Scientist: A phenylalanine on a helix of the bacterial UPF0102 protein CSB21_02265 sits amid the loops of this nanobody. What surrounds it?

The target: MNFFNKGLKAERFASGFLKKKGYKILETNFSSKFGEIDIIAKESDILCFIEVKYRKNRDFGLPEEFVDLRKQKKIIKTALYYLFVKNQDNINIRFDIVAVEKDLKGNFKARLIRNGFEADIE

The starting nanobody: EVQLLESGGGLVQAGDSLRLSCAASGRTSSINVYGWFRQAPGKEREFVAAIYPLFEETYYADSVKGRFTISRDNAKNTVYLQMNSLKPEDTAIYYCAAGERLGSNGPYLPDFYKYWGQGTQVTVSS

Here is the predicted structure of the unmutated complex.
């Protein structure tokens, strides 16, 4: 099992986890010239752009939901591009985080952080 | 508030080139699209070109494709319309417009835009 395959399994687990939470998955692995978004889904009338964080180690003390500012900016620009190409206007959007890790038995666990960061849209 | 100021209009002969400028000032960070429209006497305002600065995506009316180019200088907050191979039919008042809306199929509609300049006259003689 290489590192790439574990990331794919974590993202598939996050999708199932979100469906159980009432999200409707619209797309996975949306890619653009500006960056990538792991999962795009709807929760009620809110269009959610979701970053999946896979953590094997919890040794540095940062919250599992932390997304650095550079990554946040890439996700925001990519989300705006998604809205642009889909001709989505006046829609409520949100940026969520799904933190994924394995427990001691090797089973995936997930935690949902709604509104994990906000776009500075004026 | 956003303020738009056009310049570069004038009287030219068919086949000539002109470059229009649109200087944007004020709260320009909220602007997602800039457009050029034109209005000839007795006619409705028509779409010419648009640019989405964030994505550098451009759009043109069929009547100007291959002859006109829209561009933007981020450092100067200025949008340009380079008009080549001008025809008498291009005679009009040219308006710069700016909008806060986002969407790839909306830029040819005047209602997509919130802010408008006062216009600059372009006259192309035969």
């Amino acid at each position: 099992m290489n590192f790439f395959n574990k990331g794919l399994k974590a993202e598939r687990f996050a999708s199932g986890f979100l469906k159980k939470k009432g999200y409707k998955i619209l797309e996975t692995n949306f890619s653009s010239k500006f960056g990538e978004i792991d999962i795009i889904a709807k929760e009620s009338d809110i269009l959610c752009f979701i970053e999946v964080k896979y953590r094997k180690n919890r040794d540095f003390g940062l919250p599992e939901e932390f997304v650095d500012l550079r990554k946040q900016k890439k996700i925001i620009k990519t989300a705006l591009y998604y809205l642009f190409v889909k001709n989505q206007d006046n829609i409520n959007i949100r940026f969520d985080i799904v933190a994924v890790e394995k427990d001691l038995k090797g089973n995936f666990k997930a935690r949902l952080i709604r509104n994990g960061f906000e776009a500075d849209i004026e | 508030e956003v303020q738009l100021l056009e310049s570069g209009g004038g009287l030219v002969q068919a086949g000539d080139s002109l470059r229009l400028s649109c200087a944007a000032s004020g709260r320009t960070s909220s602007i997602n699209v800039y457009g050029w429209f034109r209005q000839a006497p007795g006619k409705e305002r028509e779409f010419v070109a648009a640019i989405y600065p964030l994505f550098e995506e451009t759009y043109y009316a069929d009547s100007v494709k291959g002859r006109f180019t829209i561009s933007r200088d981020n450092a100067k907050n200025t949008v340009y319309l380079q008009m080549n191979s001008l025809k008498p039919e291009d005679t009009a008042i040219y308006y710069c417009a700016a909008g806060e809306r986002l969407g790839s199929n909306g830029p040819y509609l005047p209602d997509f835009y919130k802010y408008w300049g006062q216009g600059t006259q372009v006259t192309v003689s035969s």

Colleague: That is target Phe84. Its helical neighbours are Lys77, Leu80, Tyr81 and Val85, while target loops supply Lys33, Phe34, Asn87 and Asp89. The nanobody approaches with CDR2 and CDR3, numbered here sequentially along its chain. All structures and effects on binding come from computation, not experiment.

Scientist: With the starting nanobody as the baseline, what do Phe55→Val and Gly103→Lys do? In CDR2, Phe55 packs against target Phe34, Leu80, Tyr81 and Phe84; in CDR3, Gly103 grazes Phe84 and Asn87.

Colleague: Predicted binding is greatly reduced, and no reliable complex emerges. Valine probably cannot fill the ring's hydrophobic niche, though lysine could also crowd CDR3.

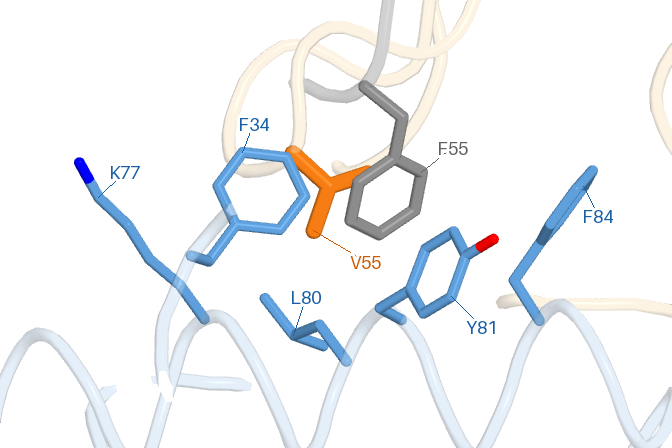
Phe55→Val near target Phe34, Leu80, Tyr81 and Phe84, with the old side chain gray, the new one orange and target residues blue. In every panel, a dashed line is a polar contact in that particular model; a bond that most other predictions lack is treated as absent in the text.

Scientist: What about Tyr52→Gly with Phe55→Tyr? Both original CDR2 rings touch target Phe84.

Colleague: This design is expected to be a much weaker binder, with no dependable placement. Glycine removes a packing surface, and tyrosine brings a hydroxyl into greasy surroundings; either could be responsible.

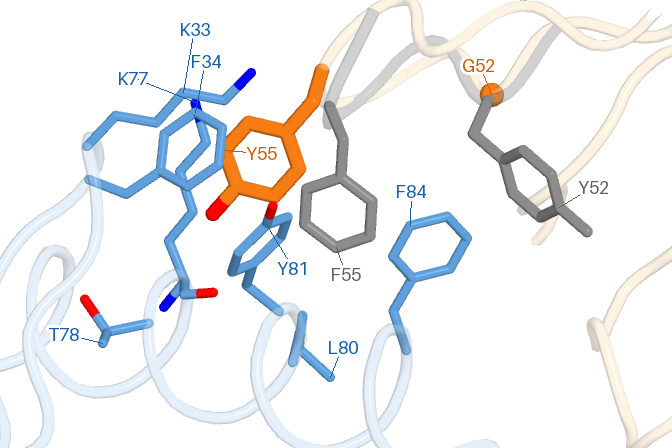
Phe55→Tyr and Tyr52→Gly, overlaid on the baseline pose near target Phe34, Tyr81 and Phe84.

Scientist: And Ser104→Glu with Asn105→Asp? These CDR3 residues touch target Phe84 and Asn87, respectively. Both make backbone hydrogen bonds to Asn87, and Ser104 also bonds backbone to backbone with Phe84.

Colleague: The pair is predicted to diminish binding sharply, leaving the pose uncertain. Adjacent negative charges may be costly to bury against the helix end, and target Asp89 could repel them.

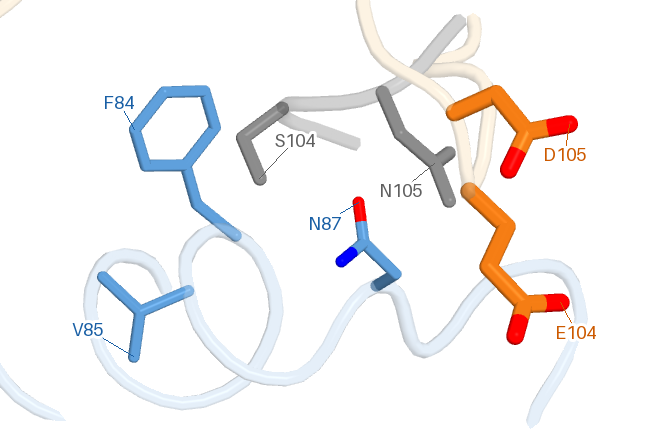
Ser104→Glu and Asn105→Asp, overlaid on the baseline pose near target Phe84, Val85 and Asn87.

Scientist: Suppose the edits are Tyr52→Phe and Ser104→Arg, where both old residues rest on target Phe84.

Colleague: Predicted binding is improved, and this becomes the baseline. Phe52 still packs on Phe84. Arg104 keeps the backbone bonds and also reaches target Val85, while nanobody Arg101 now packs against its salt-bridge partner, target Asp89. Arginine's long stem plausibly covers more of the helix, but either edit could supply the gain.

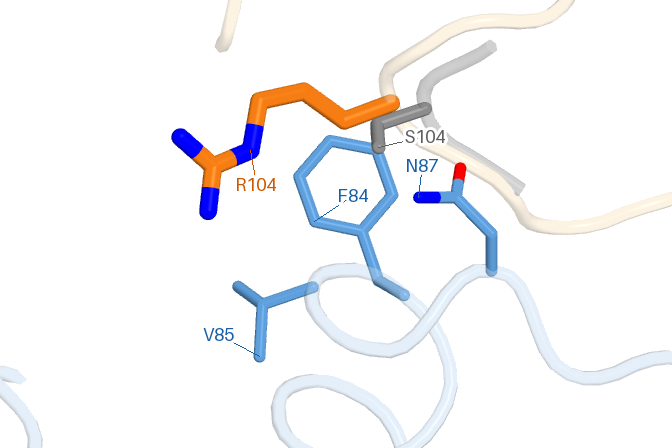
Ser104→Arg beside target Phe84, Val85 and Asn87.

Scientist: How do Arg101→Asn and Arg104→Leu fare? The first arginine pairs with target Asp89, and the second lies across Phe84 and Val85.

Colleague: Predicted binding is heavily reduced, with no trustworthy arrangement. Asparagine cannot form a salt bridge, and leucine lacks arginine's reach and polar tip. Both positive charges go together, so their roles remain entangled.

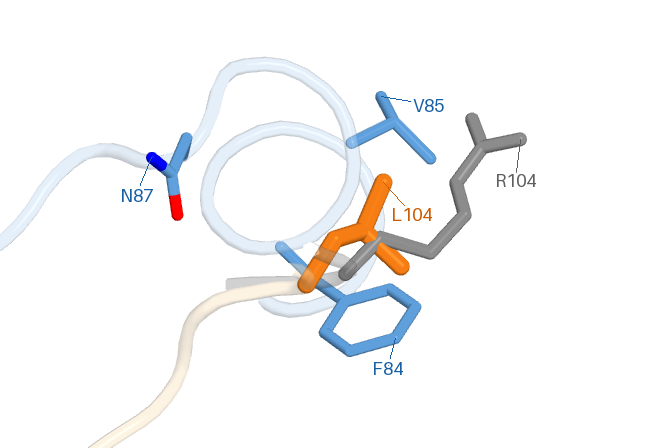
Arg104→Leu beside target Phe84, Val85 and Asn87.

Scientist: Consider Tyr59→Glu and Asn105→Ser. Tyr59 in CDR2 leans on target Phe84, and Asn105 packs and bonds with Asn87.

Colleague: Predicted binding is essentially unchanged, so the baseline stays. Glu59 has no lasting target contact, while Ser105 keeps the backbone bond and trades packing for further hydrogen bonding to Asn87. The Tyr59 ring seems dispensable, unless serine offsets its loss.

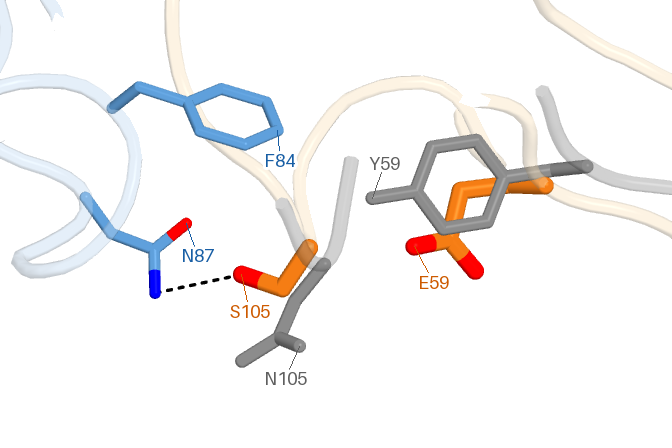
Asn105→Ser and Tyr59→Glu with target Phe84 and Asn87.

Scientist: What happens with Phe55→Lys and Tyr59→Gln? Both rings contact target Phe84, and Phe55 also meets Phe34, Leu80 and Tyr81.

Colleague: A far weaker binder is expected, and its position is unresolved. Since position 59 tolerates glutamate in the previous design, suspicion falls on lysine, which would put a charge among hydrophobic groups near target Lys77.

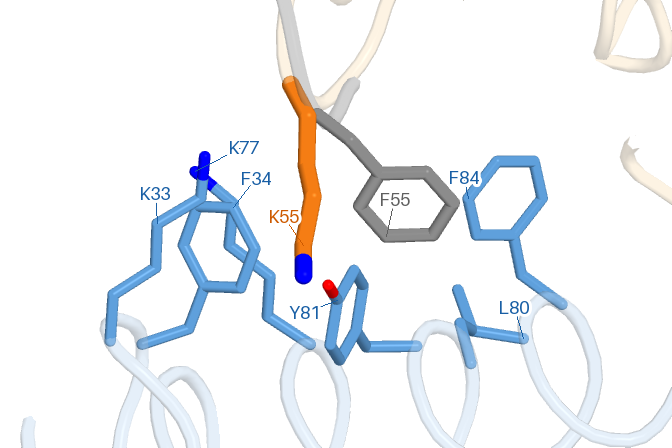
Phe55→Lys, overlaid on the baseline pose near target Phe34, Lys77, Leu80 and Tyr81.

Scientist: Take Gly103→Gln with Arg104→Val. The glycine skims target Phe84 and Asn87, and the arginine bonds to both.

Colleague: Together they are predicted to diminish binding severely, and no convincing pose results. Glutamine may be too large here, while valine, branched close to the backbone, could distort the hydrogen-bonded stretch.

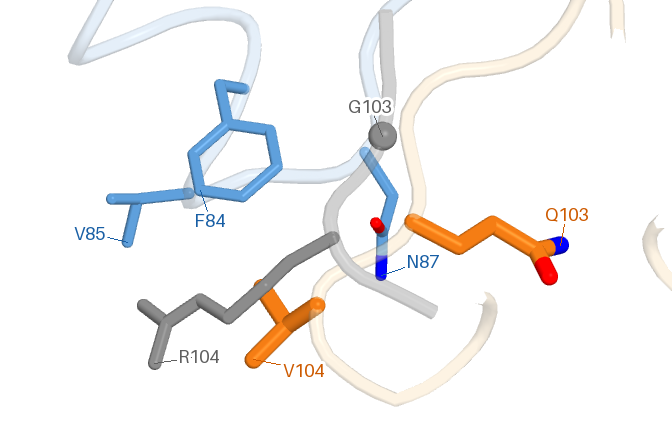
Arg104→Val and Gly103→Gln beside target Phe84, Val85 and Asn87.

Scientist: And Phe55→Trp with Arg104→Phe? Phe55 occupies the niche by target Phe34 and Leu80, and Arg104 covers Phe84 and Val85.

Colleague: Predicted binding is again much reduced, without a credible complex. Tryptophan may overfill the niche, and a rigid ring at 104 may not follow the surface as arginine can.

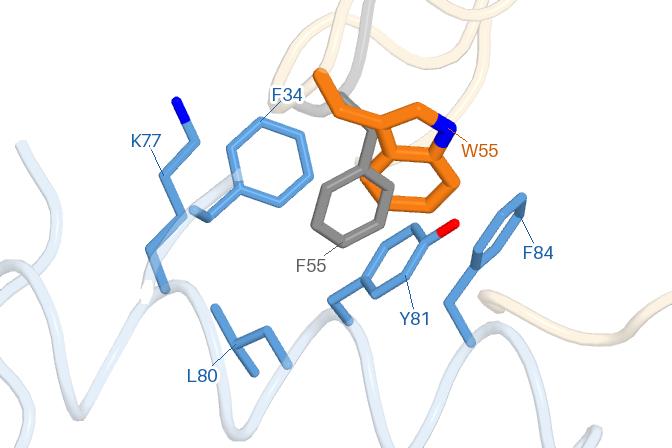
Phe55→Trp, overlaid on the baseline pose near target Phe34, Leu80, Tyr81 and Phe84.

Scientist: What about Gly103→Ala and Asp111→Glu? Gly103 only brushes target Phe84 and Asn87, and Asp111, further along CDR3, has no consistent target contact.

Colleague: This is expected to be a much stronger binder, and it becomes the baseline, retaining Phe52 and Arg104. Ala103 packs on Asn87, Glu111 stays off the target, and nanobody Leu102 loses a contact with target Leu80. The methyl may fill a small gap and stiffen the loop, though an indirect contribution from Glu111 remains possible.

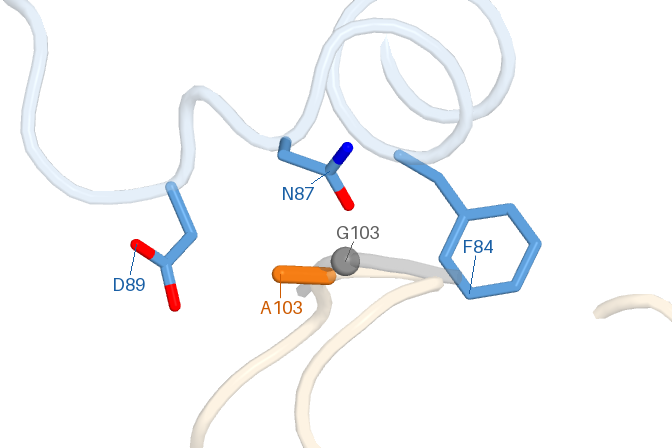
Gly103→Ala beside target Phe84, Asn87 and Asp89.

Scientist: From there, what do Leu54→Val and Asn105→Asp do? Leu54 in CDR2 packs on target Lys77 and Leu80, and Asn105 on Asn87.

Colleague: They are predicted to diminish binding greatly, and the pose becomes unreliable. Valine may fall short of the helix. Aspartate at 105 also appears in an earlier unfavourable pair, which makes its charge suspect without isolating it.

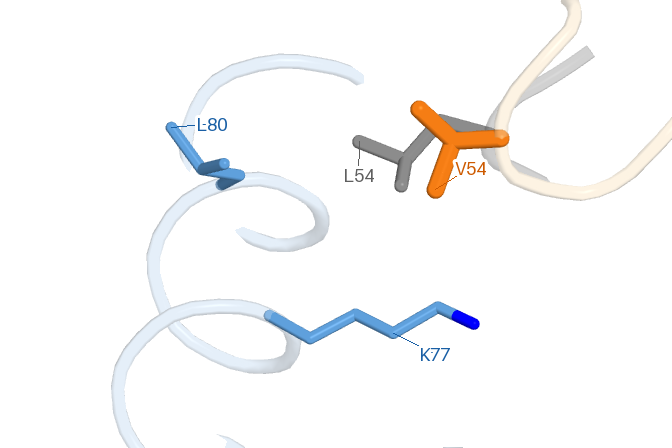
Leu54→Val, overlaid on the baseline pose near target Lys77 and Leu80.

Scientist: How about Glu57→Arg with Tyr59→Phe? In this baseline, Glu57 of CDR2 hydrogen-bonds to target Tyr81 and packs on Phe84, which Tyr59 hardly touches.

Colleague: Predicted binding is sharply reduced, with no well-defined complex. The charge reversal is the likelier cause: arginine cannot accept that hydrogen bond and may be repelled by target Lys33, Glu57's salt-bridge partner in the starting design.

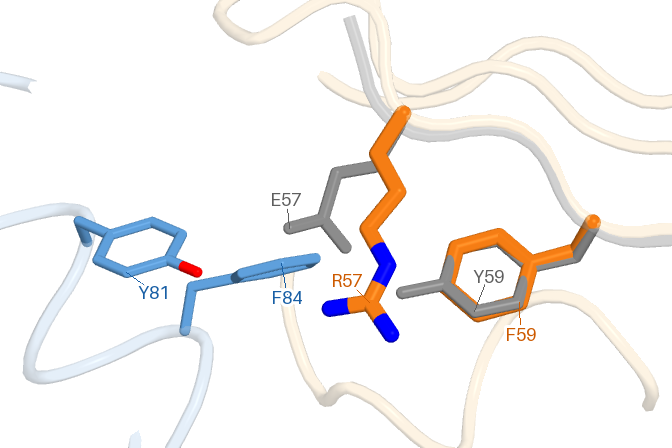
Glu57→Arg and Tyr59→Phe, overlaid on the baseline pose near target Tyr81 and Phe84.

Scientist: Take Tyr59→Leu and Ala103→Tyr. Tyr59 just skims target Phe84, and Ala103 sits against Asn87.

Colleague: That design is expected to be a much weaker binder. Leu59 makes no steady contact. Tyr103 packs on target Asn87 and Asp89, but Arg104 loses its Val85 packing and the hydrogen bond it makes to target Tyr81 in the baseline. The bulky ring probably gains its contacts by displacing its neighbour.

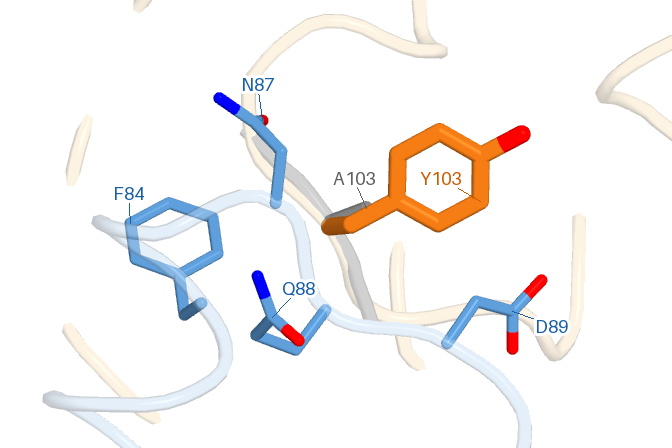
Ala103→Tyr beside target Phe84, Asn87 and Asp89.

Scientist: And Phe52→Ala with Arg104→Tyr? Both old side chains pack on target Phe84, and the arginine also engages Tyr81, Val85 and Asn87.

Colleague: Predicted binding is greatly reduced, and the nanobody has no clear placement. Stripping a ring from one side of Phe84 while adding a rigid one on another plausibly spoils the fit around it.

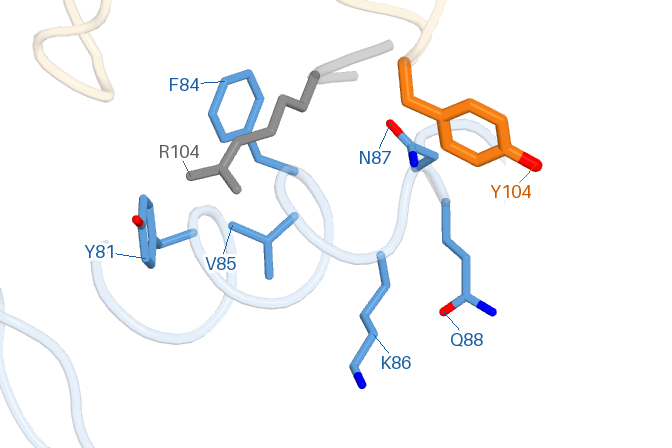
Arg104→Tyr, overlaid on the baseline pose near target Tyr81, Phe84, Val85 and Asn87.

Scientist: What follows from Phe52→Leu and Glu57→Leu? Both originals touch target Phe84, and Glu57 bonds to Tyr81.

Colleague: The pair is predicted to diminish binding substantially. Both leucines pack on Phe84, but Leu57 cannot bond to Tyr81. In CDR3, Ala103 loses its Asn87 contact, and Arg104 its bonds to Tyr81 and the Phe84 backbone. Hydrophobic contact alone apparently does not keep the loops aligned.

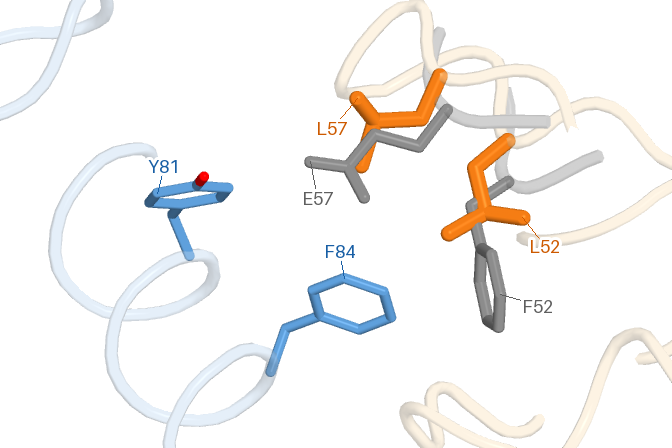
Glu57→Leu and Phe52→Leu beside target Tyr81 and Phe84.

Scientist: How do Ala103→Thr and Asn105→Gln compare? Both existing residues pack on target Asn87, and Asn105 adds a backbone bond.

Colleague: A weaker binder is expected, though the drop is more moderate. Thr103 hydrogen-bonds to Asn87, and Gln105 preserves asparagine's contacts. Arg104 gains a bond to the target's Val85 backbone but loses those to Tyr81 and the Phe84 backbone. The larger neighbours may nudge it out of position.

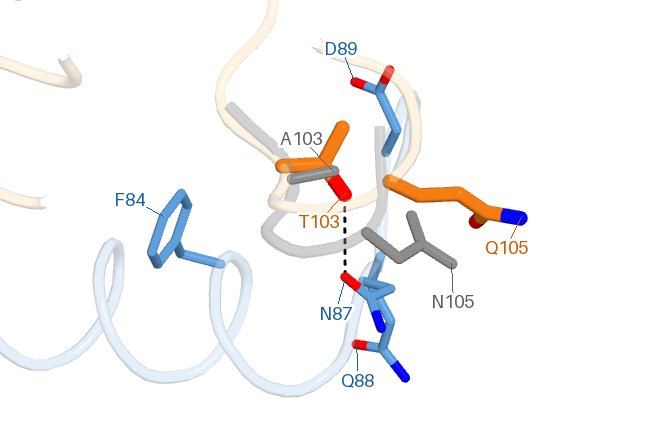
Ala103→Thr and Asn105→Gln beside target Phe84, Asn87 and Asp89.

Scientist: And Arg104→Phe with Asn105→Arg? Arg104 spans target Tyr81, Phe84, Val85 and Asn87, while Asn105 holds Asn87.

Colleague: Predicted binding is steeply reduced, with no secure pose. Phenylalanine has no side-chain hydrogen-bond donor for Tyr81, and an arginine one position along evidently does not compensate.

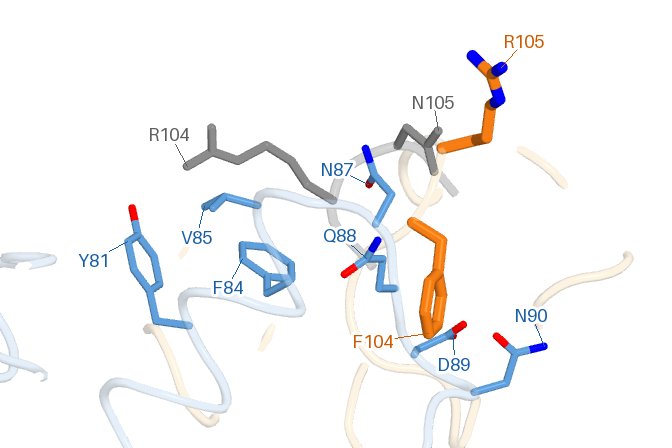
Arg104→Phe and Asn105→Arg, overlaid on the baseline pose near target Tyr81, Phe84, Val85 and Asn87.

Scientist: Which design comes out best overall?

Colleague: The one carrying Tyr52→Phe, Gly103→Ala, Ser104→Arg and Asp111→Glu. It is expected to be a much stronger binder than the start, although confidence in its modelled interface is only moderate.

Its sequence: EVQLLESGGGLVQAGDSLRLSCAASGRTSSINVYGWFRQAPGKEREFVAAIFPLFEETYYADSVKGRFTISRDNAKNTVYLQMNSLKPEDTAIYYCAAGERLARNGPYLPEFYKYWGQGTQVTVSS

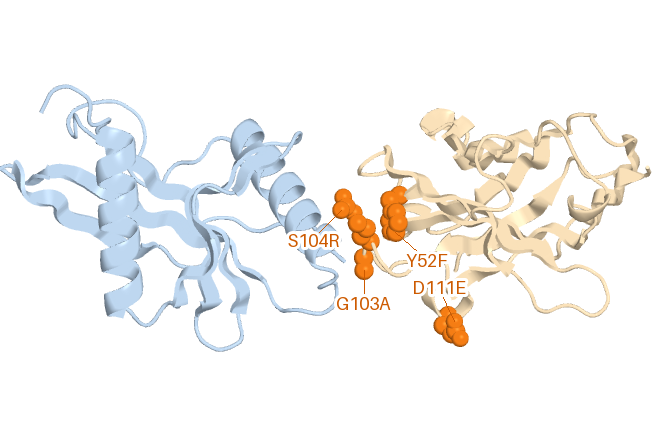
The whole final complex, with the target pale blue, the nanobody pale orange and side chains that differ from the start as orange spheres.

Scientist: So what does this target want from a binder?

Colleague: The predictions favor enclosing target Phe84 with nanobody Phe52, Phe55, Glu57, Leu102 and Arg104. In CDR2, they favor a ring at 52, leucine at 54 against target Lys77 and Leu80, phenylalanine at 55 in the hydrophobic niche, and glutamate at 57 bonding to Tyr81. Position 59 looks peripheral.

In CDR3, they favor Arg101 paired with target Asp89, a small alanine at 103, and a long, flexible arginine at 104 that reaches Tyr81 and Val85 while keeping its backbone bonds to Phe84 and Asn87. Position 105 suits a compact, neutral polar residue, asparagine or serine, against Asn87.

Since every edit comes paired, these preferences are inferences. The predictions argue against resizing or charging position 55, removing the negative charge at 57, adding bulk at 103, putting hydrophobic or aromatic replacements at 104, and placing acids at 104 or 105.